Q: The target is a beta/gamma crystallin from Streptomycetaceae, with this sequence: MLSRRTPLRVAVAALGAAAALALTTSAPAFAANEGDHWLSTPNCTADQKIELHLYTDGLYHDFQAINPTRTDGHCEFALLDGRFGWDSYSGAESPWYYDGPGHSYQAYVVDHTAGQVVYGIRN

The starting design is a 69-residue minibinder: MDPSAIRAAFRAMPLEERIEEFLEYVRSYPNDDRVEPQLRHIIEQYFSEDERREVLAAYERVLREKARR

Here is the predicted structure of the unmutated complex.
Amino acid sequence: MLSRRTPLRVAVAALGAAAALALTTSAPAFAANEGDHWLSTPNCTADQKIELHLYTDGLYHDFQAINPTRTDGHCEFALLDGRFGWDSYSGAESPWYYDGPGHSYQAYVVDHTAGQVVYGIRN
Amino acid sequence: MDPSAIRAAFRAMPLEERIEEFLEYVRSYPNDDRVEPQLRHIIEQYFSEDERREVLAAYERVLREKARR
Repeated sequence: MLSRRTPLRVAVAALGAAAALALTTSAPAFAANEGDHWLSTPNCTADQKIELHLYTDGLYHDFQAINPTRTDGHCEFALLDGRFGWDSYSGAESPWYYDGPGHSYQAYVVDHTAGQVVYGIRN
Repeated sequence: MDPSAIRAAFRAMPLEERIEEFLEYVRSYPNDDRVEPQLRHIIEQYFSEDERREVLAAYERVLREKARR
């Protein structure tokens, strides 16, 4: 909501430096989260996948999927944006979920045999 | 909170409140063939078979409202 920018105070004569710093600070707006983010427990493994997909606004936005690769039949794999999303005990890969502005999916692996939960990154 | 607990807490709410919360979630997306499968899957996971006719009718109403733009 509010930007926490700390603009350089330029007493008229240094305004250009503030503009340059603002451009510099905004150019790498993201450590890119696209890629594979592996989650493992003693009995469960899944890949939290984040990819840019073309959307109807003509721009590329992130989408996420969770792809289980190891399960003992008691692994719960989830990909949630708040309370809604994907939650499955099968070893099937989830659909791709829109993770653009206003949405922030996070993967979960619940190992019910070991009694452990691991959390993915929240994008 | 783990995913099963989140879903259980949702299911403990009255159906009318659950539908309204889900419809607000639907409205946070534009109409798009790319997102419709994920939203339909959420209906399957978060609403019982007995509830599904009412939820789908409400969902389709929201889609028609959004398409009039």

Where does it sit?

A: It lies across the target's strands and the adjoining loops. One loop presents Arg83 and Phe84, while Tyr55, Tyr97, Tyr98, His103 and Tyr105 offer rings that can both pack and hydrogen-bond. All structures and binding effects here come from prediction, not measurement.

Q: Each round is compared with the parent, the best design so far. What does R7H do to the binder?

A: Computed binding goes up, and this becomes the parent. In helix 1, Arg7 forms a salt bridge with target Asp87; His7 hydrogen-bonds to it instead and still rests against it. Binder Ser4 loses a hydrogen bond to target Glu76. These contacts do not explain the gain.

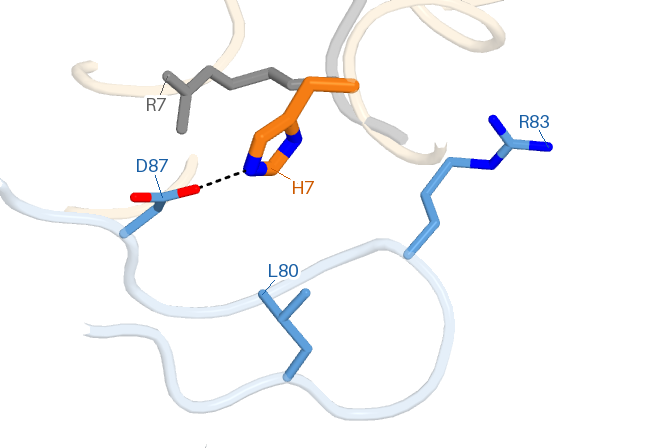
R7H with target Leu80, Arg83 and Asp87, the old side chain in gray, the new in orange and target residues in blue. Each close-up shows one of several predicted models, with close polar atoms joined by dashes; some don't hold up in repeat predictions, and the text doesn't count them.

Q: What about S28Q, Y29F and P30D, where helix 2 runs into a loop?

A: Computed binding holds level, so the parent stays. Gln28 keeps the backbone hydrogen bond to target His103. Phe29 still lies against target Tyr98 and His103 but has no hydroxyl for Tyr105, while Asp30 trades contact with target Tyr98 for a backbone bond to Tyr55. Binder Gln38 picks up a bond to target Tyr105, so gains may offset losses.

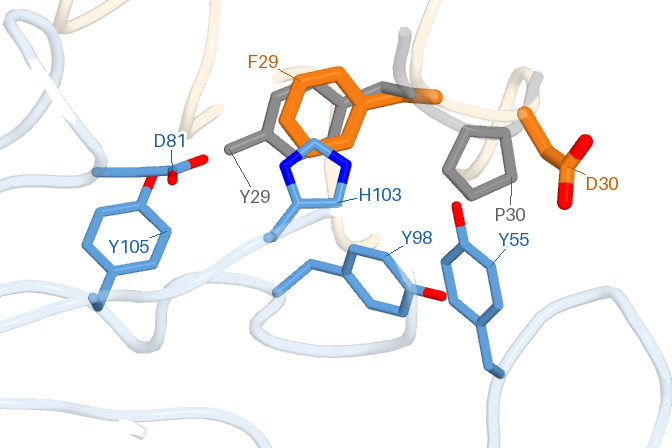
Y29F and P30D with target Tyr55, Tyr98, His103 and Tyr105.

Q: And R34F, further along that loop?

A: It is expected to hurt and is dropped. Arg34 hydrogen-bonds to target His53 and the Leu54 backbone, and lies against Tyr55 and Phe63. A phenyl ring cannot donate those bonds, and here it finds no lasting contact. Binder Asp32 also loses its bond to target Tyr55.

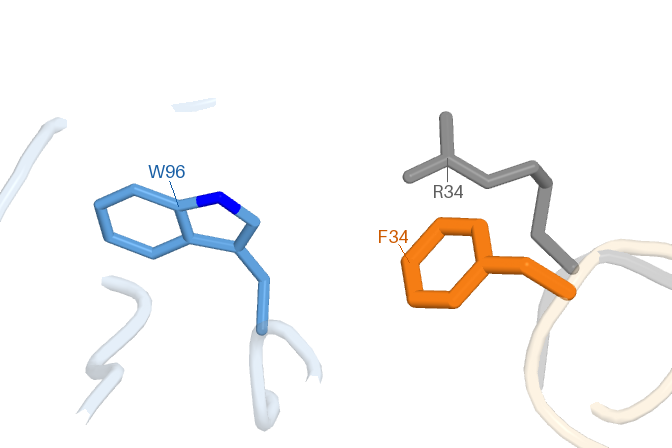
R34F with target Trp96, the old binder laid onto the new pose.

Q: How does D2S fare, near the N-terminus?

A: Little change in binding is expected, and the parent stands. Asp2 only grazes target Val117 and Tyr119, and Ser2 just brushes Tyr119, so the charge probably matters little at this edge.

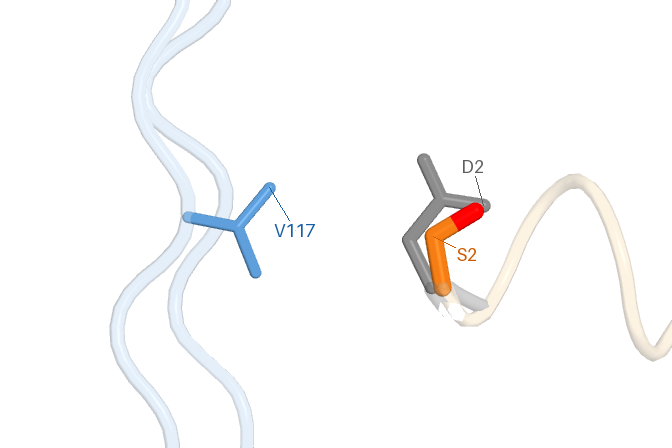
D2S beside target Val117.

Q: What happens with Y25F in helix 2?

A: Computed binding goes down, so Tyr25 stays. Either ring packs against target Asp81 and Phe84, but only tyrosine hydrogen-bonds to Asp81 and Tyr105. Since the edit removes just the hydroxyl, those bonds are the likely difference.

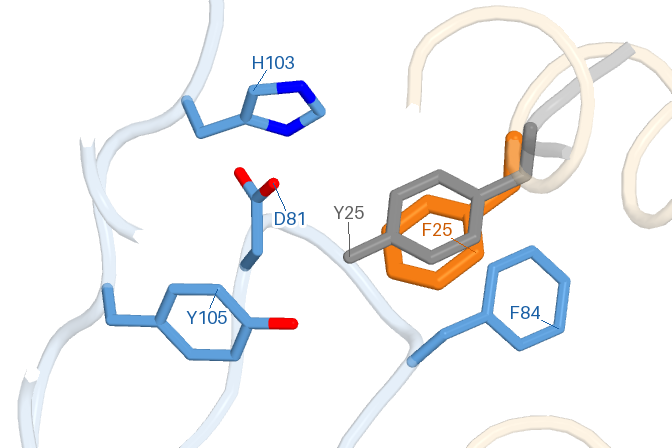
Y25F with target Asp81, Phe84, His103 and Tyr105.

Q: And I6F, Y29L and Y46F together?

A: They are expected to hurt badly and are discarded. In the parent, Ile6 touches target Arg83, Tyr29 bonds to target Tyr105, and Tyr46 in helix 3 bonds to the target backbone at Arg83 and Gly85. The variant cannot be placed reliably on the target. Missing hydroxyls and extra bulk at position 6 could both contribute, but no edit can be singled out.

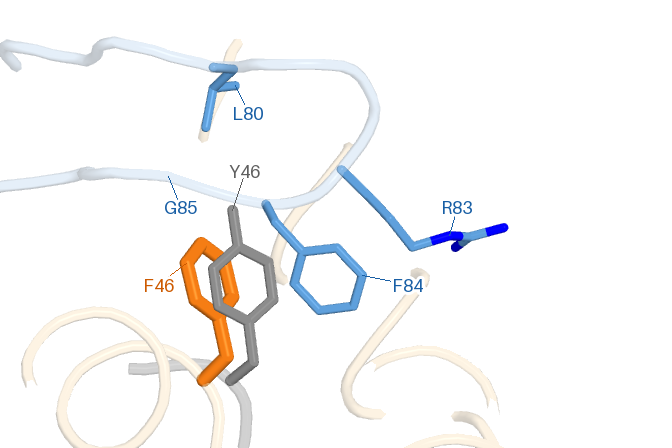
Y46F with target Leu80, Arg83, Phe84 and Gly85.

Q: What comes of Y25N, S28L and D32W?

A: Computed binding goes down sharply, leaving the parent in place. Asn25 still reaches target Asp81 and Phe84 but loses the bond to Tyr105. Leu28 touches target His103 without the earlier backbone bond. Trp32 has no settled contact where Asp32 hydrogen-bonds to target Tyr55 and Thr56. These polar losses may add up.

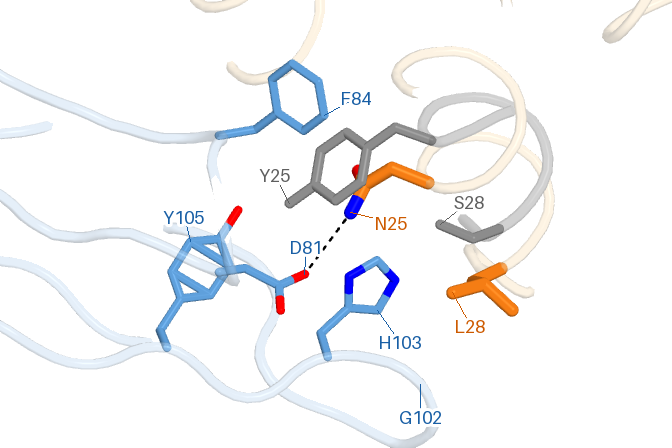
Y25N and S28L with target Asp81, Phe84, His103 and Tyr105.

Q: What about Y25V alone?

A: This edit is expected to hurt and is not kept. Valine retains contact with target Phe84, but it is short and nonpolar, and the bonds to Asp81 and Tyr105 disappear. Binder Phe22 also comes away from target Phe84. A new bond from binder Gln38 to target Tyr105 apparently cannot compensate.

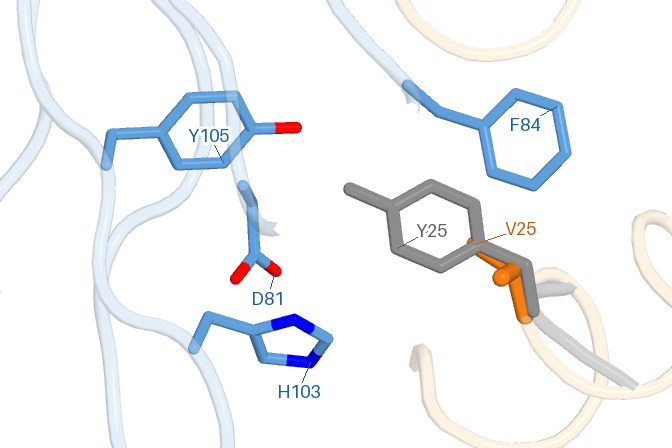
Y25V with target Asp81, Phe84, His103 and Tyr105.

Q: Back in helix 1, what does F10Y do?

A: Computed binding is about the same, so Phe10 remains. Both rings sit against target Arg83 and Phe84, and the added hydroxyl finds no hydrogen-bond partner on the target. Binder His7 gains contact with target Leu80, without evident benefit.

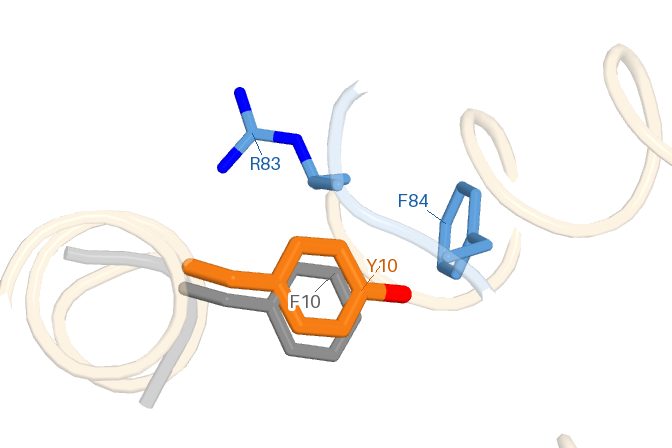
F10Y with target Arg83 and Phe84.

Q: And S4R in the same helix?

A: Computed binding goes down, and the edit is set aside. Ser4 lightly touches target Glu76, whereas Arg4 settles against target His112 and makes no salt bridge with the glutamate. Farther off, binder Asp32 loses its bond to target Thr56. That may contribute, though the connection is unclear.

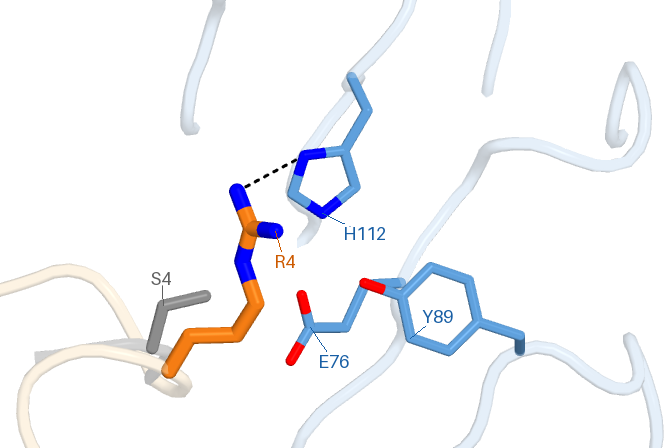
S4R with target Glu76, Tyr89 and His112.

Q: How about H41R in helix 3?

A: It is expected to help, and joins R7H in the parent. His41 rests against target Pro95, and the longer arginine reaches Trp86 as well. Binder Gln38 also gains a hydrogen bond to target Tyr105. Broader packing is a plausible reason, since arginine's flat guanidinium suits aromatic surfaces.

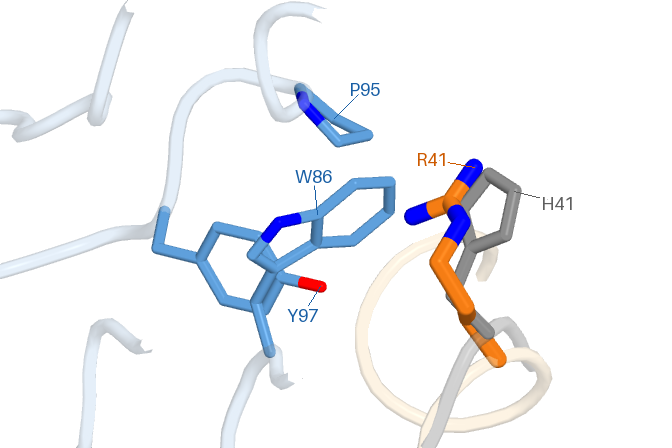
H41R with target Trp86, Pro95 and Tyr97.

Q: What do I6V, Y29K and I42V do to that parent?

A: Computed binding goes down steeply, and none is kept. The valines shorten side chains that touch target Arg83, from position 6, and target Phe84 and Gly85, from position 42. Lysine puts a flexible, charged chain in place of the ring against target Tyr98 and His103. Poorer packing is plausible, but the variant's placement is too uncertain to show new contacts.

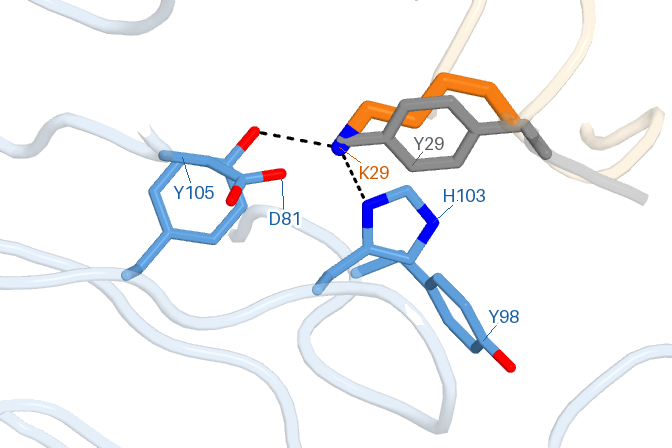
Y29K with target Asp81, Tyr98, His103 and Tyr105.

Q: And the round with H7R, P37I and I42M?

A: No real shift in binding is expected, so the parent is unchanged. Arg7 forms salt bridges with target Glu76 and Asp87 but gives up Leu80. Met42 adds target Tyr97 to Phe84 and Gly85, and position 37 stays out of regular contact. Binder Gln45 moves its bond from the backbone of target Asp87 to that of Gly85. Individual effects could be cancelling.

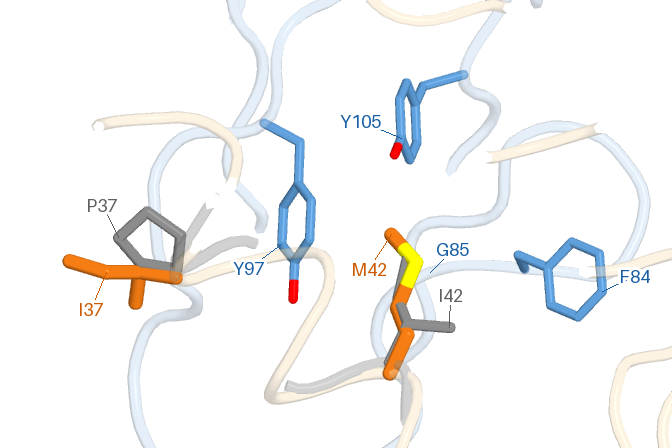
I42M and P37I with target Phe84, Gly85, Tyr97 and Tyr105.

Q: What does R34F do now that the parent carries Arg41?

A: It is again expected to hurt, and Arg34 stays. This time the ring does lie against target Tyr55, Thr56 and Phe63, but the hydrogen bond to His53 is gone. Both rounds suggest that arginine's polar contact is worth more here than aromatic packing.

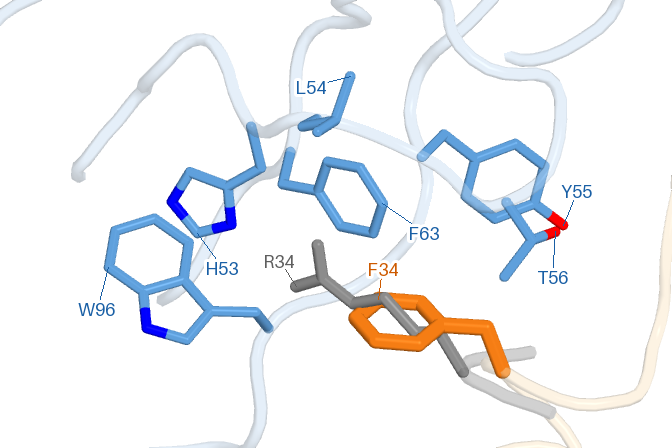
R34F with target His53, Tyr55, Thr56 and Phe63.

Q: What about L56E in helix 4?

A: Computed binding hardly moves, and the edit is not carried forward. Neither leucine nor glutamate has a persistent target contact here, which probably explains why a charge is tolerated.

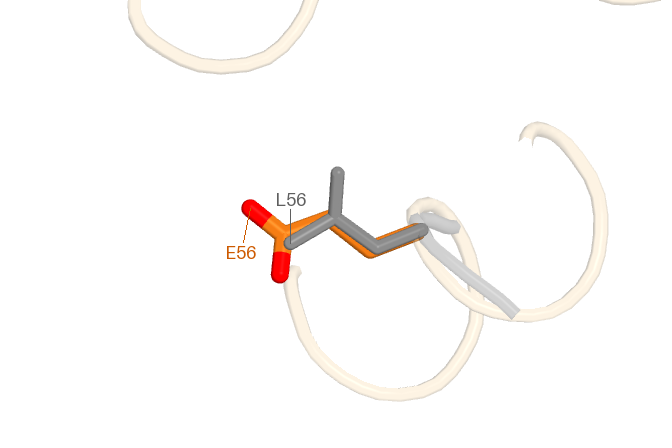
L56E, with no target residue close enough to draw.

Q: And V26A, E36Q and R61E, in helices 2, 3 and 4?

A: Together they are expected to help, and all three enter the parent. None of these positions engages the target consistently before or after, so contacts offer no explanation. Helix packing or charge distribution might be involved, but the credit belongs to the set.

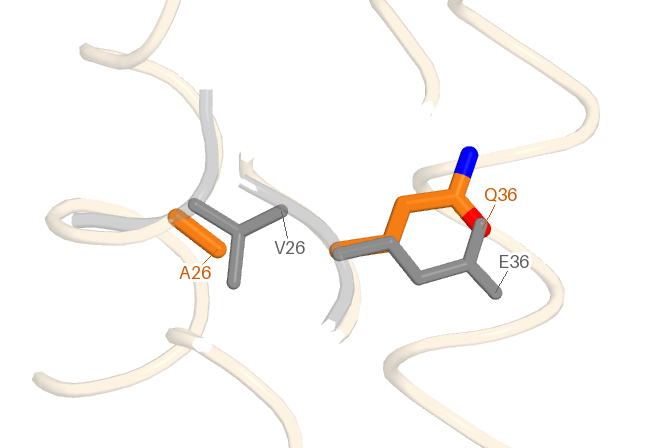
V26A and E36Q, with no target residue close enough to draw.

Q: How do Y25R, Y29R and I42L fare?

A: They are expected to hurt greatly and are rejected. In the parent, both tyrosines hydrogen-bond to target Tyr105, and Ile42 lies against target Phe84 and Gly85. No dependable bound arrangement emerges for the variant. Neighboring arginines may repel each other and fit poorly where the rings sit, though Leu42 could share the blame.

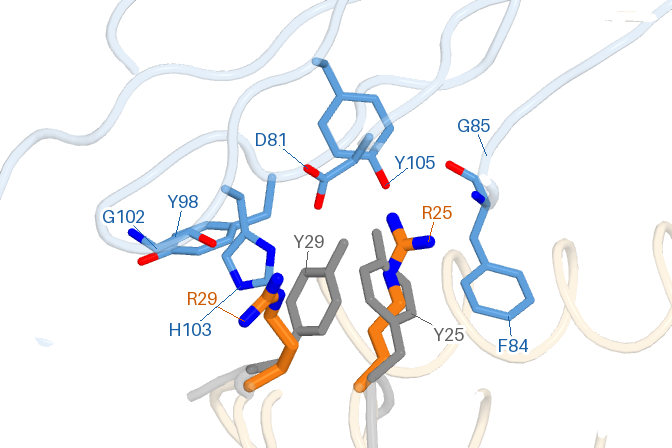
Y25R and Y29R laid onto the earlier design's pose, with target Asp81, Phe84, Tyr98, His103 and Tyr105.

Q: What does D32N do in the loop?

A: Computed binding goes down, so Asp32 is retained. Asparagine keeps the hydrogen bonds to target Tyr55 and Thr56, but binder Arg34 loses its bond to the backbone of target Leu54. The negative charge may help position that nearby arginine.

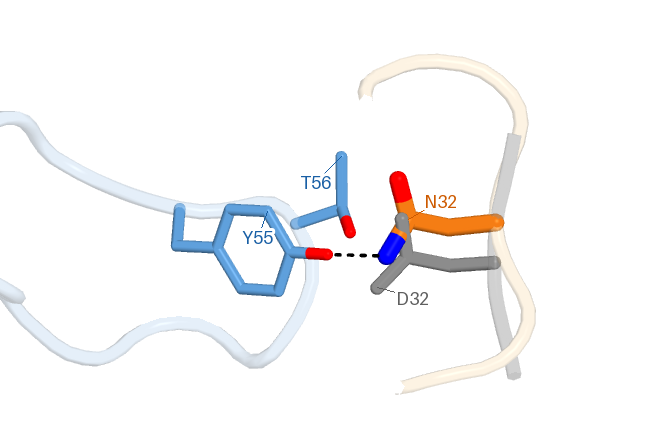
D32N with target Tyr55 and Thr56.

Q: And P3G, at the start of helix 1?

A: That is expected to hurt, and Pro3 stays. Its ring nestles against target Ala78, Leu80, Tyr108 and Val110. Glycine has no side chain to cover this hydrophobic patch and makes only a backbone bond to target Glu76. Binder His7 also loses its contacts with target Leu80 and Asp87, suggesting that proline helps seat the helix.

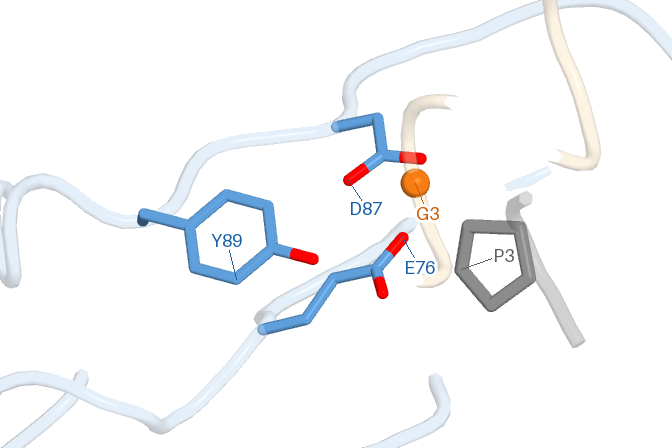
P3G with target Glu76, Asp87 and Tyr89, the old binder laid onto the new pose.

Q: Which design comes out best overall?

A: The one carrying R7H, V26A, E36Q, H41R and R61E, whose computed binding is far better than the starting design's: MDPSAIHAAFRAMPLEERIEEFLEYARSYPNDDRVQPQLRRIIEQYFSEDERREVLAAYEEVLREKARR

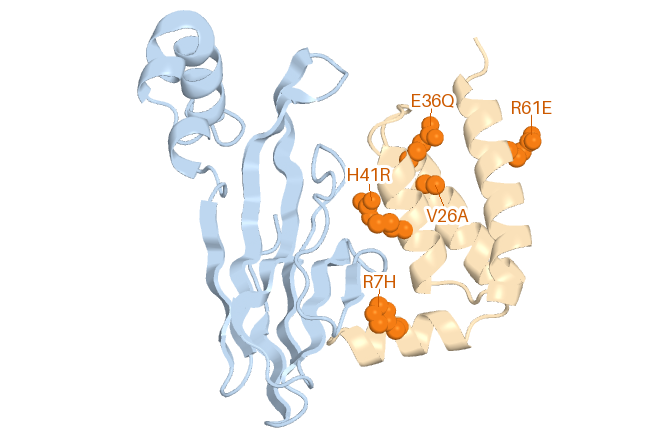
The final complex, with the target in pale blue, the binder in pale orange and side chains that differ from the start as orange spheres.

Q: So what does this target want from a binder?

A: The predictions favor packing combined with well-placed polar groups. Single edits support a proline at binder position 3 for the hydrophobic patch, and a tyrosine at 25 whose hydroxyl reaches target Asp81 and Tyr105. In the binder loop, they favor a charged Asp32 facing target Tyr55 and Thr56, and Arg34 bonding to target His53. As single edits, histidine is also preferred to arginine at 7, and arginine to histidine at 41, where the final model has it touching target Pro95 and bonding to Tyr97.

Binder Ile6, Phe10, Glu21, Phe22, Ile42 and Tyr46 surround the target's Arg83 to Gly85 loop with mostly hydrophobic surface, plus a salt bridge from Glu21, though their separate contributions are unresolved. Binder position 10 accepts phenylalanine or tyrosine. Position 29 seems to need a ring too, but that rests on combined edits.

The predictions argue against removing the binder's Pro3 ring or Tyr25 hydroxyl, neutralizing Asp32, putting arginine at 4, or trading Arg34's hydrogen bonds for aromatic bulk. The steepest computed losses all come from combinations that take the aromatic ring away from position 25 or 29.